A binding site that is mostly greasy, but edged with polar groups and a positive charge, sets a two-sided chemical problem. The binder has to bury oily side chains against oily ones, where size and fit matter, and it also has to offer polar or charged partners at the rim, so that groups which had been bonding to water are not left stranded. The site studied here had this character. It lies on a glycosyl transferase family 1 domain-containing protein from Bacillus coahuilensis, and the binder was a minibinder of 78 residues built from helices.

Target sequence: MFSTTFLEGLYDNVTGYSGSLTFSTLALRASTCQSKSLYVYLQNDQDFLEAITKGAIAVVVNKKMNLPSFVPTLFPVFYVEDTVQFIRQFLAKLKEEDTTKWEKILEMIEKELTSPFPINTSFLVKLESYKKSIEK

Starting binder sequence: HPLTKAEQIRVARRTLRRLERLVAASQFEEARLYLGEYKAKYKEFEALNGSDEDVLKSLEAMHAIIMVNLKDDAERNQ

Here is the predicted structure of the unmutated complex.
Amino acid sequence: MFSTTFLEGLYDNVTGYSGSLTFSTLALRASTCQSKSLYVYLQNDQDFLEAITKGAIAVVVNKKMNLPSFVPTLFPVFYVEDTVQFIRQFLAKLKEEDTTKWEKILEMIEKELTSPFPINTSFLVKLESYKKSIEK
Amino acid sequence: HPLTKAEQIRVARRTLRRLERLVAASQFEEARLYLGEYKAKYKEFEALNGSDEDVLKSLEAMHAIIMVNLKDDAERNQ
């Protein structure tokens, strides 16, 4: 569980509702979203509607992305230069503030990245490989 | 009394605009009731759900947003 205050410094701009939100977790796939997820869009055959209907309350996207027109304008969107870099910075900040929560979220994200099971040597290589695989 | 597809889309867009105003004002219970009235009155619009109309996707997204906010409000009041 983390708030929009925790995200300060990790994004360039936000649109939609700008008040305080409390997220239950981070999700890297629409299918793994749950109630109050922060959904990080990694540009594969992602289904924004699926993410929202599964309970995502905000999304993180590359600042050059055009959102699907059906997404309500009040839905919070965090714009970043690079979604992989956002995840790196998020995890680094979380490790400094709450090591136990950091371990849980890292484990969850590694499961998302290794399904299907790619051969990777470090988390950052796994994350880049995953991003490339979903872009194709 | 049957509506054309174009008329059905116009009603759905009007409904969406109202929901957007209610949600922006944090009137989530009123938004839930209004969407329920739309669904009850226009249940035959379900035949359009096989189409890729953005307004129907927007209404589905708004339903999820409304319900998440109502659940969150109920949890805070306990």

On the target, Leu49, Ile52 and Thr53 sat in helices, while loops supplied Tyr17, Leu21, Ile57, Phe70, Pro72, Leu74 and Phe75, along with polar Ser69 and Thr73 and positively charged Lys36. The starting binder met them largely through its helix 3. Its Ala61, Ala64 and Ile65 lay against the greasy center, its Asp54 hydrogen-bonded to the target's Ser69, and its Asp72 formed a salt bridge with the target's Lys36. From helix 1, the binder's Val23 touched the target's Leu74.

Every structure and every verdict below came from computation; nothing was measured at the bench. The starting binder served as the first reference.

The first variant carried Glu60Val/Ala61Ile, two adjacent positions on the binder's helix 3. The modelled interface deteriorated greatly. In the reference, Glu60 had lain against the target's Leu49 and Thr53, and Ala61 against its Ile52 and Pro72. The prediction gave no trustworthy placement for the new side chains, so their contacts could not be read. The much larger Ile61 may have crowded a spot that suited alanine, but the two substitutions were not separated. The reference stayed as it was.

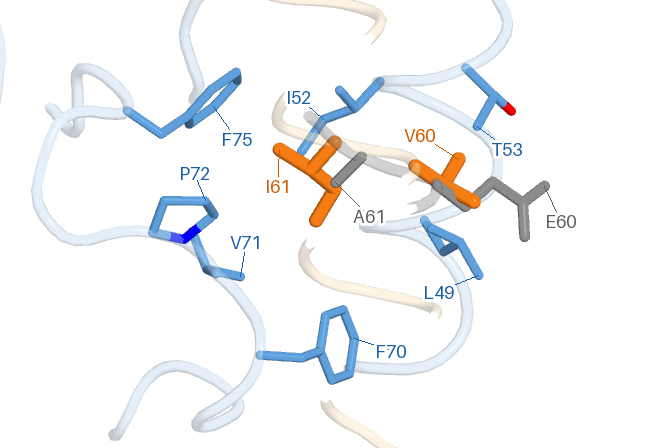
Glu60Val and Ala61Ile, with the old side chains in gray, the new ones in orange and target residues including Leu49, Ile52, Thr53 and Pro72 in blue. The close-ups each come from a single predicted structure, whose polar contacts are dashed; the text counts only contacts that most of the models share.

The next variant carried Ala24Leu/Glu60Lys, one substitution on helix 1 and one on helix 3. The modelled interface improved. Ala24 had made only marginal contact with the target's Leu74; Leu24 rested firmly against it, probably because its side chain is larger and equally greasy. Lys60 kept the contact with the target's Leu49 but not the one with Thr53. Binder residues Glu20 and Met62 also gained contact with Leu74. The pair shared the credit, since neither was tested alone. Leu24 and Lys60 both entered the reference.

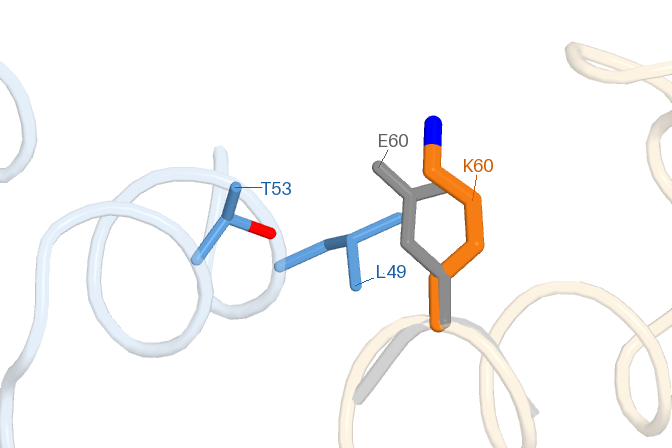
Glu60Lys, shown with the target's Leu49 and Thr53.

Glu30Leu/Met62Ile followed, on helices 2 and 3 of the binder. The modelled interface deteriorated. Residue 30 had no steady contact with the target before or after. Met62 had lain against the target's Pro72 and Leu74, and Ile62 only grazed them, perhaps because its side chain is shorter. A new contact between the binder's Asp72 and the target's Lys36 did not make up the difference. How much each substitution contributed was unresolved, and the reference was kept.

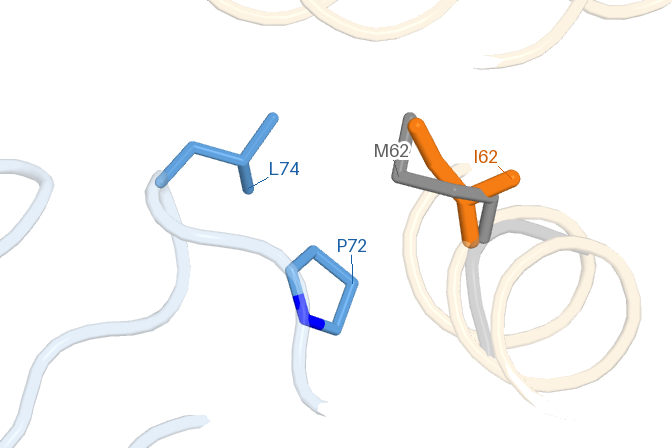
Met62Ile, shown with the target's Pro72 and Leu74.

Another variant carried Ala64Pro/Ile65Ala, adjacent positions within helix 3. The modelled interface deteriorated greatly. Ala64 had touched the target's Ile52 and Thr53, and Ile65 its Leu74 and Phe75; afterward, neither position could be placed with confidence. Proline tends to disrupt a helix when it falls inside one, and alanine offers far less greasy surface than isoleucine, so either change could plausibly have done harm. The reference did not change.

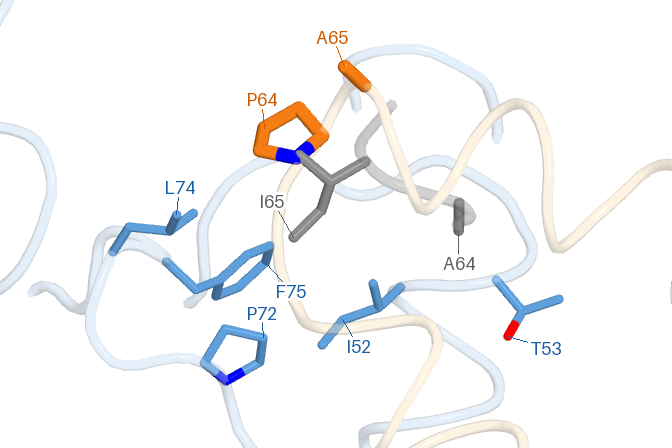
Ile65Ala and Ala64Pro, with the variant laid onto the earlier design's pose, beside the target's Ile52, Thr53, Pro72, Leu74 and Phe75.

The variant after that carried a single substitution, Asn69Tyr, further along helix 3. The modelled interface improved. Asn69 had made no steady contact with the target. Tyr69 lay against the target's Tyr17, Leu21 and Ile57, and its side chain hydrogen-bonded to the backbone of Ile57. A likely reason is that tyrosine combines a large aromatic ring with a polar hydroxyl, which suits a greasy spot that also has backbone groups to satisfy. Elsewhere on the binder, Leu24 and Phe28 gained contact with the target's Tyr17, and Ser26 hydrogen-bonded to it. Tyr69 joined Leu24 and Lys60 in the reference.

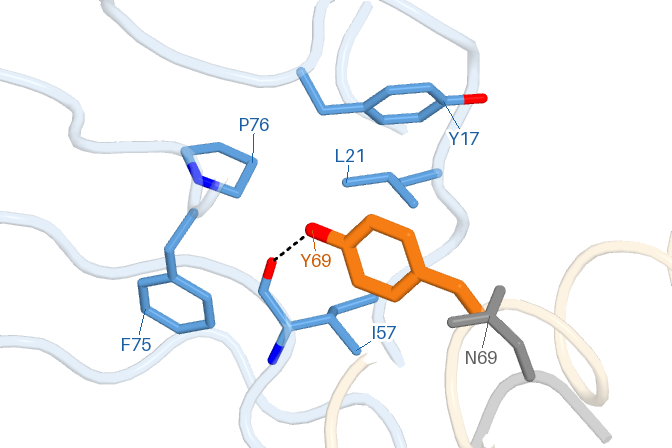
Asn69Tyr, shown with the target's Tyr17, Leu21, Ile57, Phe75 and Pro76.

Asp54Glu was then tried on helix 3. The modelled interface held about level. Asp54 had hydrogen-bonded to the target's Ser69 and rested on its Phe70, and Glu54 did both as well. This fits the chemistry: the two side chains carry the same charge and differ only in length. With no gain to carry forward, the reference kept Asp54.

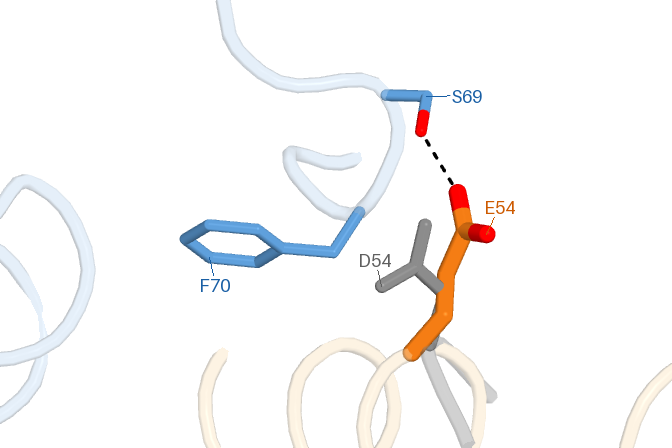
Asp54Glu, shown with the target's Ser69 and Phe70.

Ala25Gly/Ile65Val came next, on helices 1 and 3. The modelled interface deteriorated greatly. Residue 25 had no steady contact with the target in either version. Ile65 had touched the target's Ile52, Pro72, Leu74 and Phe75, whereas Val65 kept only Phe75, and the binder's Arg76 lost the target's Ser20. Valine's smaller side chain may explain the lost contacts at 65, though this pair could not show what Gly25 contributed. The reference stood.

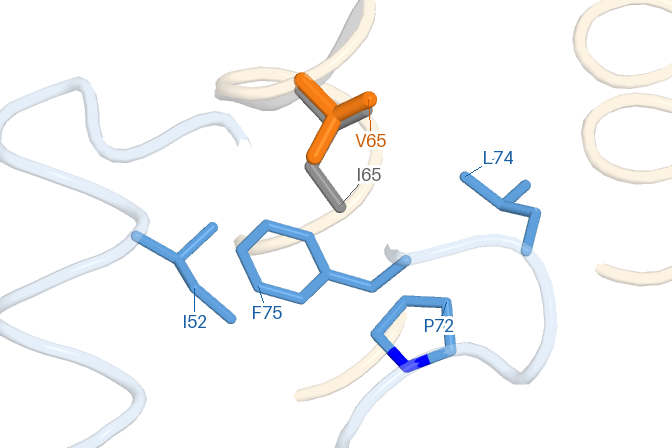
Ile65Val from the pair with Ala25Gly, shown with the target's Ile52, Pro72, Leu74 and Phe75.

Glu30Leu was next made alone, on helix 2. The modelled interface deteriorated greatly. Neither Glu30 nor Leu30 had a steady contact with the target, and no other contact was seen to change, so the contacts do not explain the result. The reference retained Glu30.

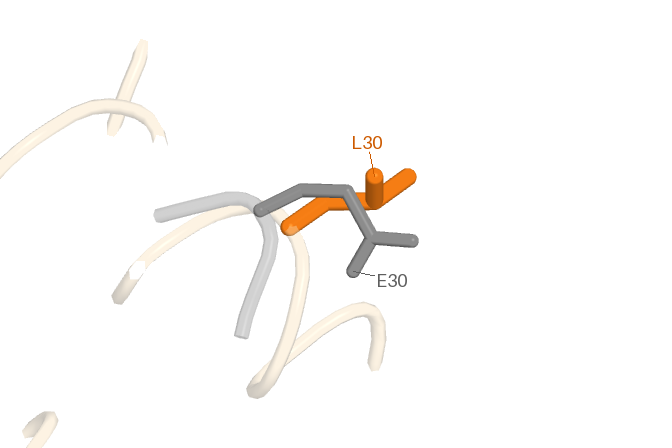
Glu30Leu, with no target residue close enough to be drawn.

Ala61Ser placed a small polar side chain on helix 3. The modelled interface deteriorated. Ser61 still touched the target's Ile52 and Pro72, just as Ala61 had, while the binder's Arg76 lost its contact with the target's Ser20. One possible reason is that a hydroxyl group is a poor match for two greasy neighbors. The reference kept Ala61.

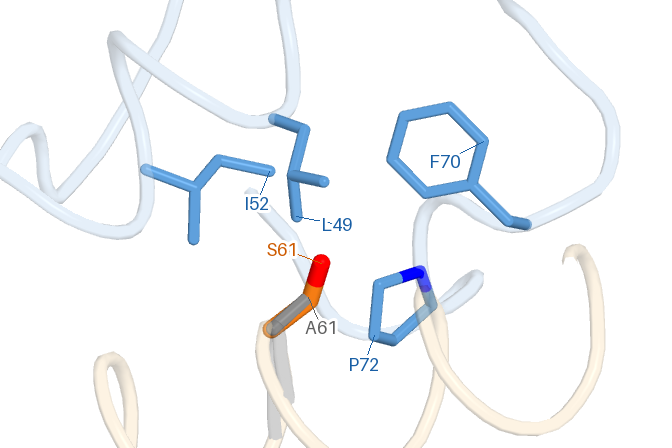
Ala61Ser, shown with the target's Leu49, Ile52, Phe70 and Pro72.

Ile65Val was also made by itself. The modelled interface deteriorated greatly. Ile65 had touched four target residues, Ile52, Pro72, Leu74 and Phe75, and Val65 touched only Phe75. Binder residues Glu20 and Lys71 also lost their hydrogen bonds, to the target's Thr73 and Ser35 respectively. Removing a single carbon from the side chain was thus enough for a large predicted loss, probably through the reduced greasy contact. The reference kept Ile65.

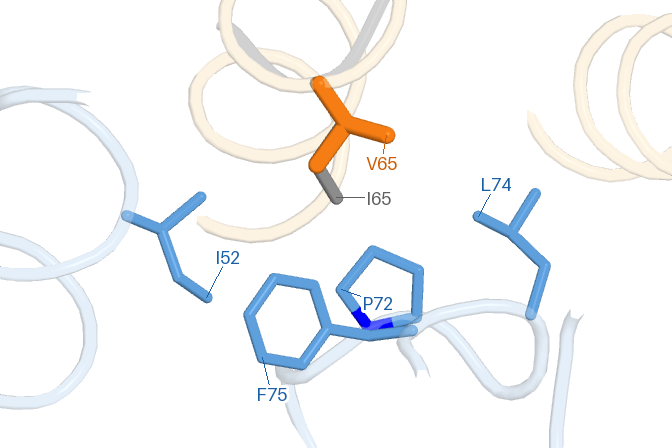
Ile65Val made alone, shown with the target's Ile52, Pro72, Leu74 and Phe75.

Glu30Leu/Ile65Val brought together two substitutions already seen. The modelled interface deteriorated greatly. This time neither new side chain could be placed reliably, so there were no contacts to interpret. Each substitution had been costly alone, and the pair gave no sign that one rescued the other. The reference was unchanged.

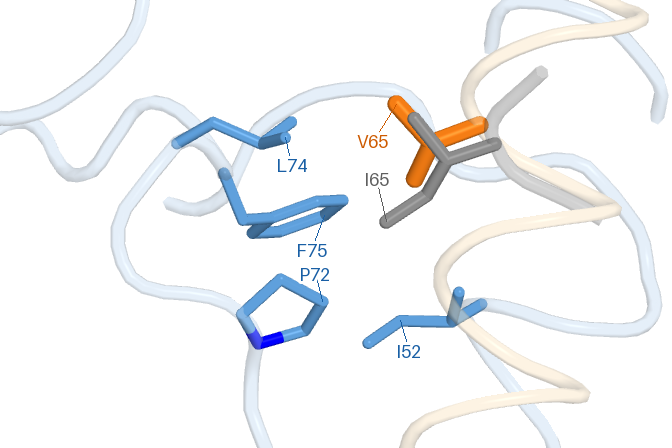
Ile65Val from the pair with Glu30Leu, shown with the target's Ile52, Pro72, Leu74 and Phe75.

Lys5Phe/Lys39Glu altered helices 1 and 2 at positions without steady target contact. The modelled interface deteriorated greatly. Neither new side chain reached the target, yet changes appeared elsewhere: the binder's Ser26 and Phe28 lost the target's Tyr17, and Asp54 lost its hydrogen bond to Ser69, while Ser58 and Tyr69 gained contact with Phe70 and Leu74. Why such distant substitutions had this effect is not clear from the contacts. Both lysines stayed in the reference.

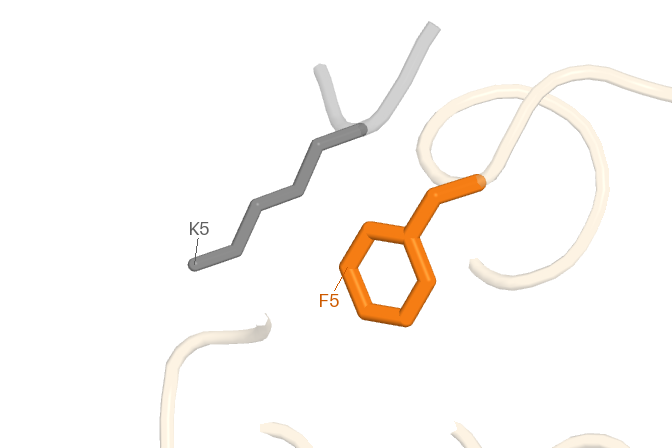
Lys5Phe, with no target residue close enough to be drawn.

Val23Trp put a large aromatic side chain on helix 1. The modelled interface deteriorated. Val23 had touched only the target's Leu74, whereas Trp23 reached Tyr17, Pro72, Leu74 and Phe75. Meanwhile the binder's Glu20 lost both its hydrogen bond to Thr73 and its contact with Leu74, and Leu24 lost Tyr17. The bulk of tryptophan may have displaced its neighbors, so that more contact at one position meant less around it. The reference kept Val23.

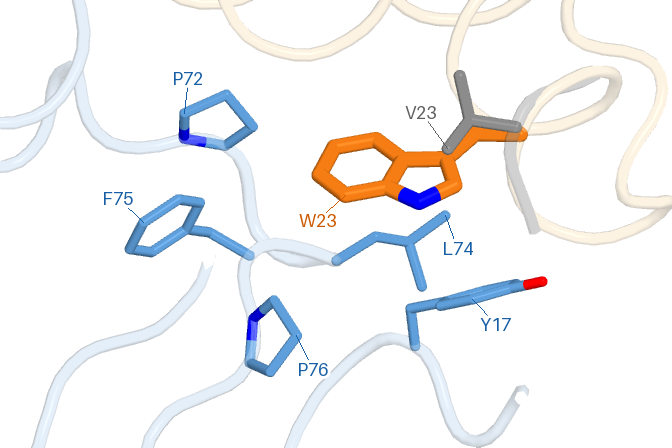
Val23Trp, shown with the target's Tyr17, Pro72, Leu74, Phe75 and Pro76.

Phe28Glu/Arg76Asn changed helix 2 and the far part of helix 3. The modelled interface was essentially unchanged. Phe28 had rested on the target's Tyr17, and Arg76 had touched Ser20 and hydrogen-bonded to its backbone; the replacements made no steady contact. The binder settled into a shifted pose, in which its Glu29, Glu30 and Leu33 engaged Tyr17, while Glu20 and Val23 lost their contacts. The new contacts may have offset the lost ones. The reference was retained.

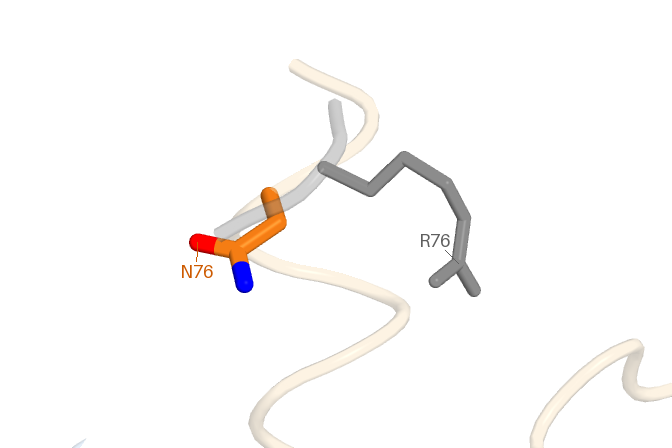
Arg76Asn, with the old binder laid onto the new pose and no target residue close enough to be drawn.

Glu20Leu exchanged an acid for a greasy side chain on helix 1. The modelled interface deteriorated. Glu20 had hydrogen-bonded to the target's Thr73 and touched Leu74; Leu20 kept only the second contact, as expected of a side chain that cannot hydrogen-bond. The binder's Val23 lost Leu74, and Ser26 and Phe28 lost Tyr17, despite a new hydrogen bond from the backbone of Leu24 to Tyr17. The reference kept Glu20.

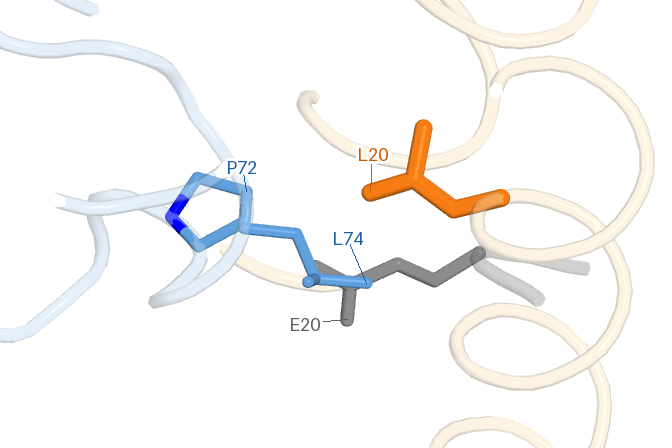
Glu20Leu, with the old binder laid onto the new pose, beside the target's Pro72 and Leu74.

Lys60Glu/Tyr69Asn returned two helix 3 positions to their starting residues. The modelled interface deteriorated. Glu60 kept the target's Leu49 but lost Thr53, and Asn69 lost every contact Tyr69 had made, with Tyr17, Leu21 and Ile57. Asparagine has no aromatic ring to cover that greasy spot, which probably accounts for part of the loss; the share due to residue 60 was not isolated.

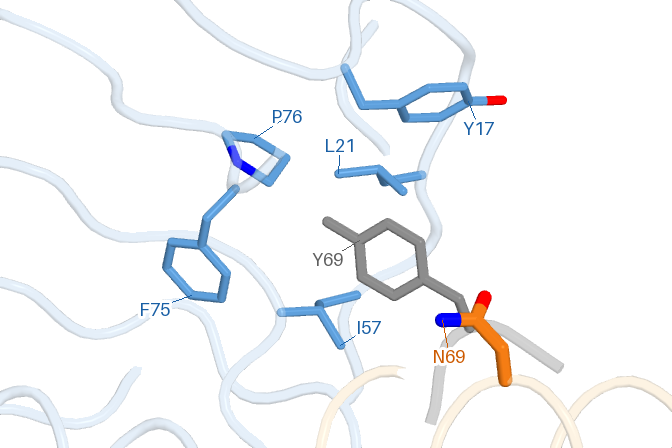
Tyr69Asn, shown with the target's Tyr17, Leu21, Ile57, Phe75 and Pro76.

The best design overall was therefore the reference carrying Ala24Leu, Glu60Lys and Asn69Tyr, and its modelled interface was greatly improved over the starting one.

Final binder sequence: HPLTKAEQIRVARRTLRRLERLVLASQFEEARLYLGEYKAKYKEFEALNGSDEDVLKSLKAMHAIIMVYLKDDAERNQ

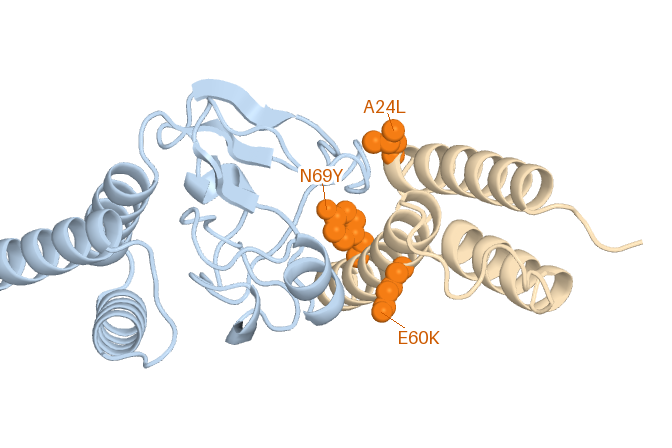
The whole final complex, with the target in pale blue, the binder in pale orange and the side chains that differ from the start as orange spheres.

Taken together, the predictions favored a binder whose helix 3 carried most of the interface. Position 65 wanted isoleucine: valine alone was costly, and alanine failed alongside Pro64. Position 61 wanted a small, greasy side chain, since serine did worse and isoleucine failed in company with Val60. Position 69 favored tyrosine, the clearest single gain. Position 54 accepted either acid opposite the target's Ser69. Asp72 and Glu75 both paired with the target's Lys36 in the final model, so negative charge looked suitable there, although neither was tested.

On helix 1, the predictions favored a hydrogen-bonding glutamate at 20 and a modest valine at 23 rather than tryptophan. Leucine at 24 and lysine at 60 arrived together, so their separate worth remained open. Methionine at 62 and alanine at 64 also looked worth keeping, but their replacements were tested only in pairs. Phe28 and Arg76 appeared replaceable, at least together.

What the predictions advised against was trimming Ile65, adding bulk at 23, or putting a hydroxyl at 61. They also counselled caution away from the interface: Glu30Leu was costly without touching the target, as was the Lys5Phe/Lys39Glu pair, so a position without contacts should not be assumed free to change.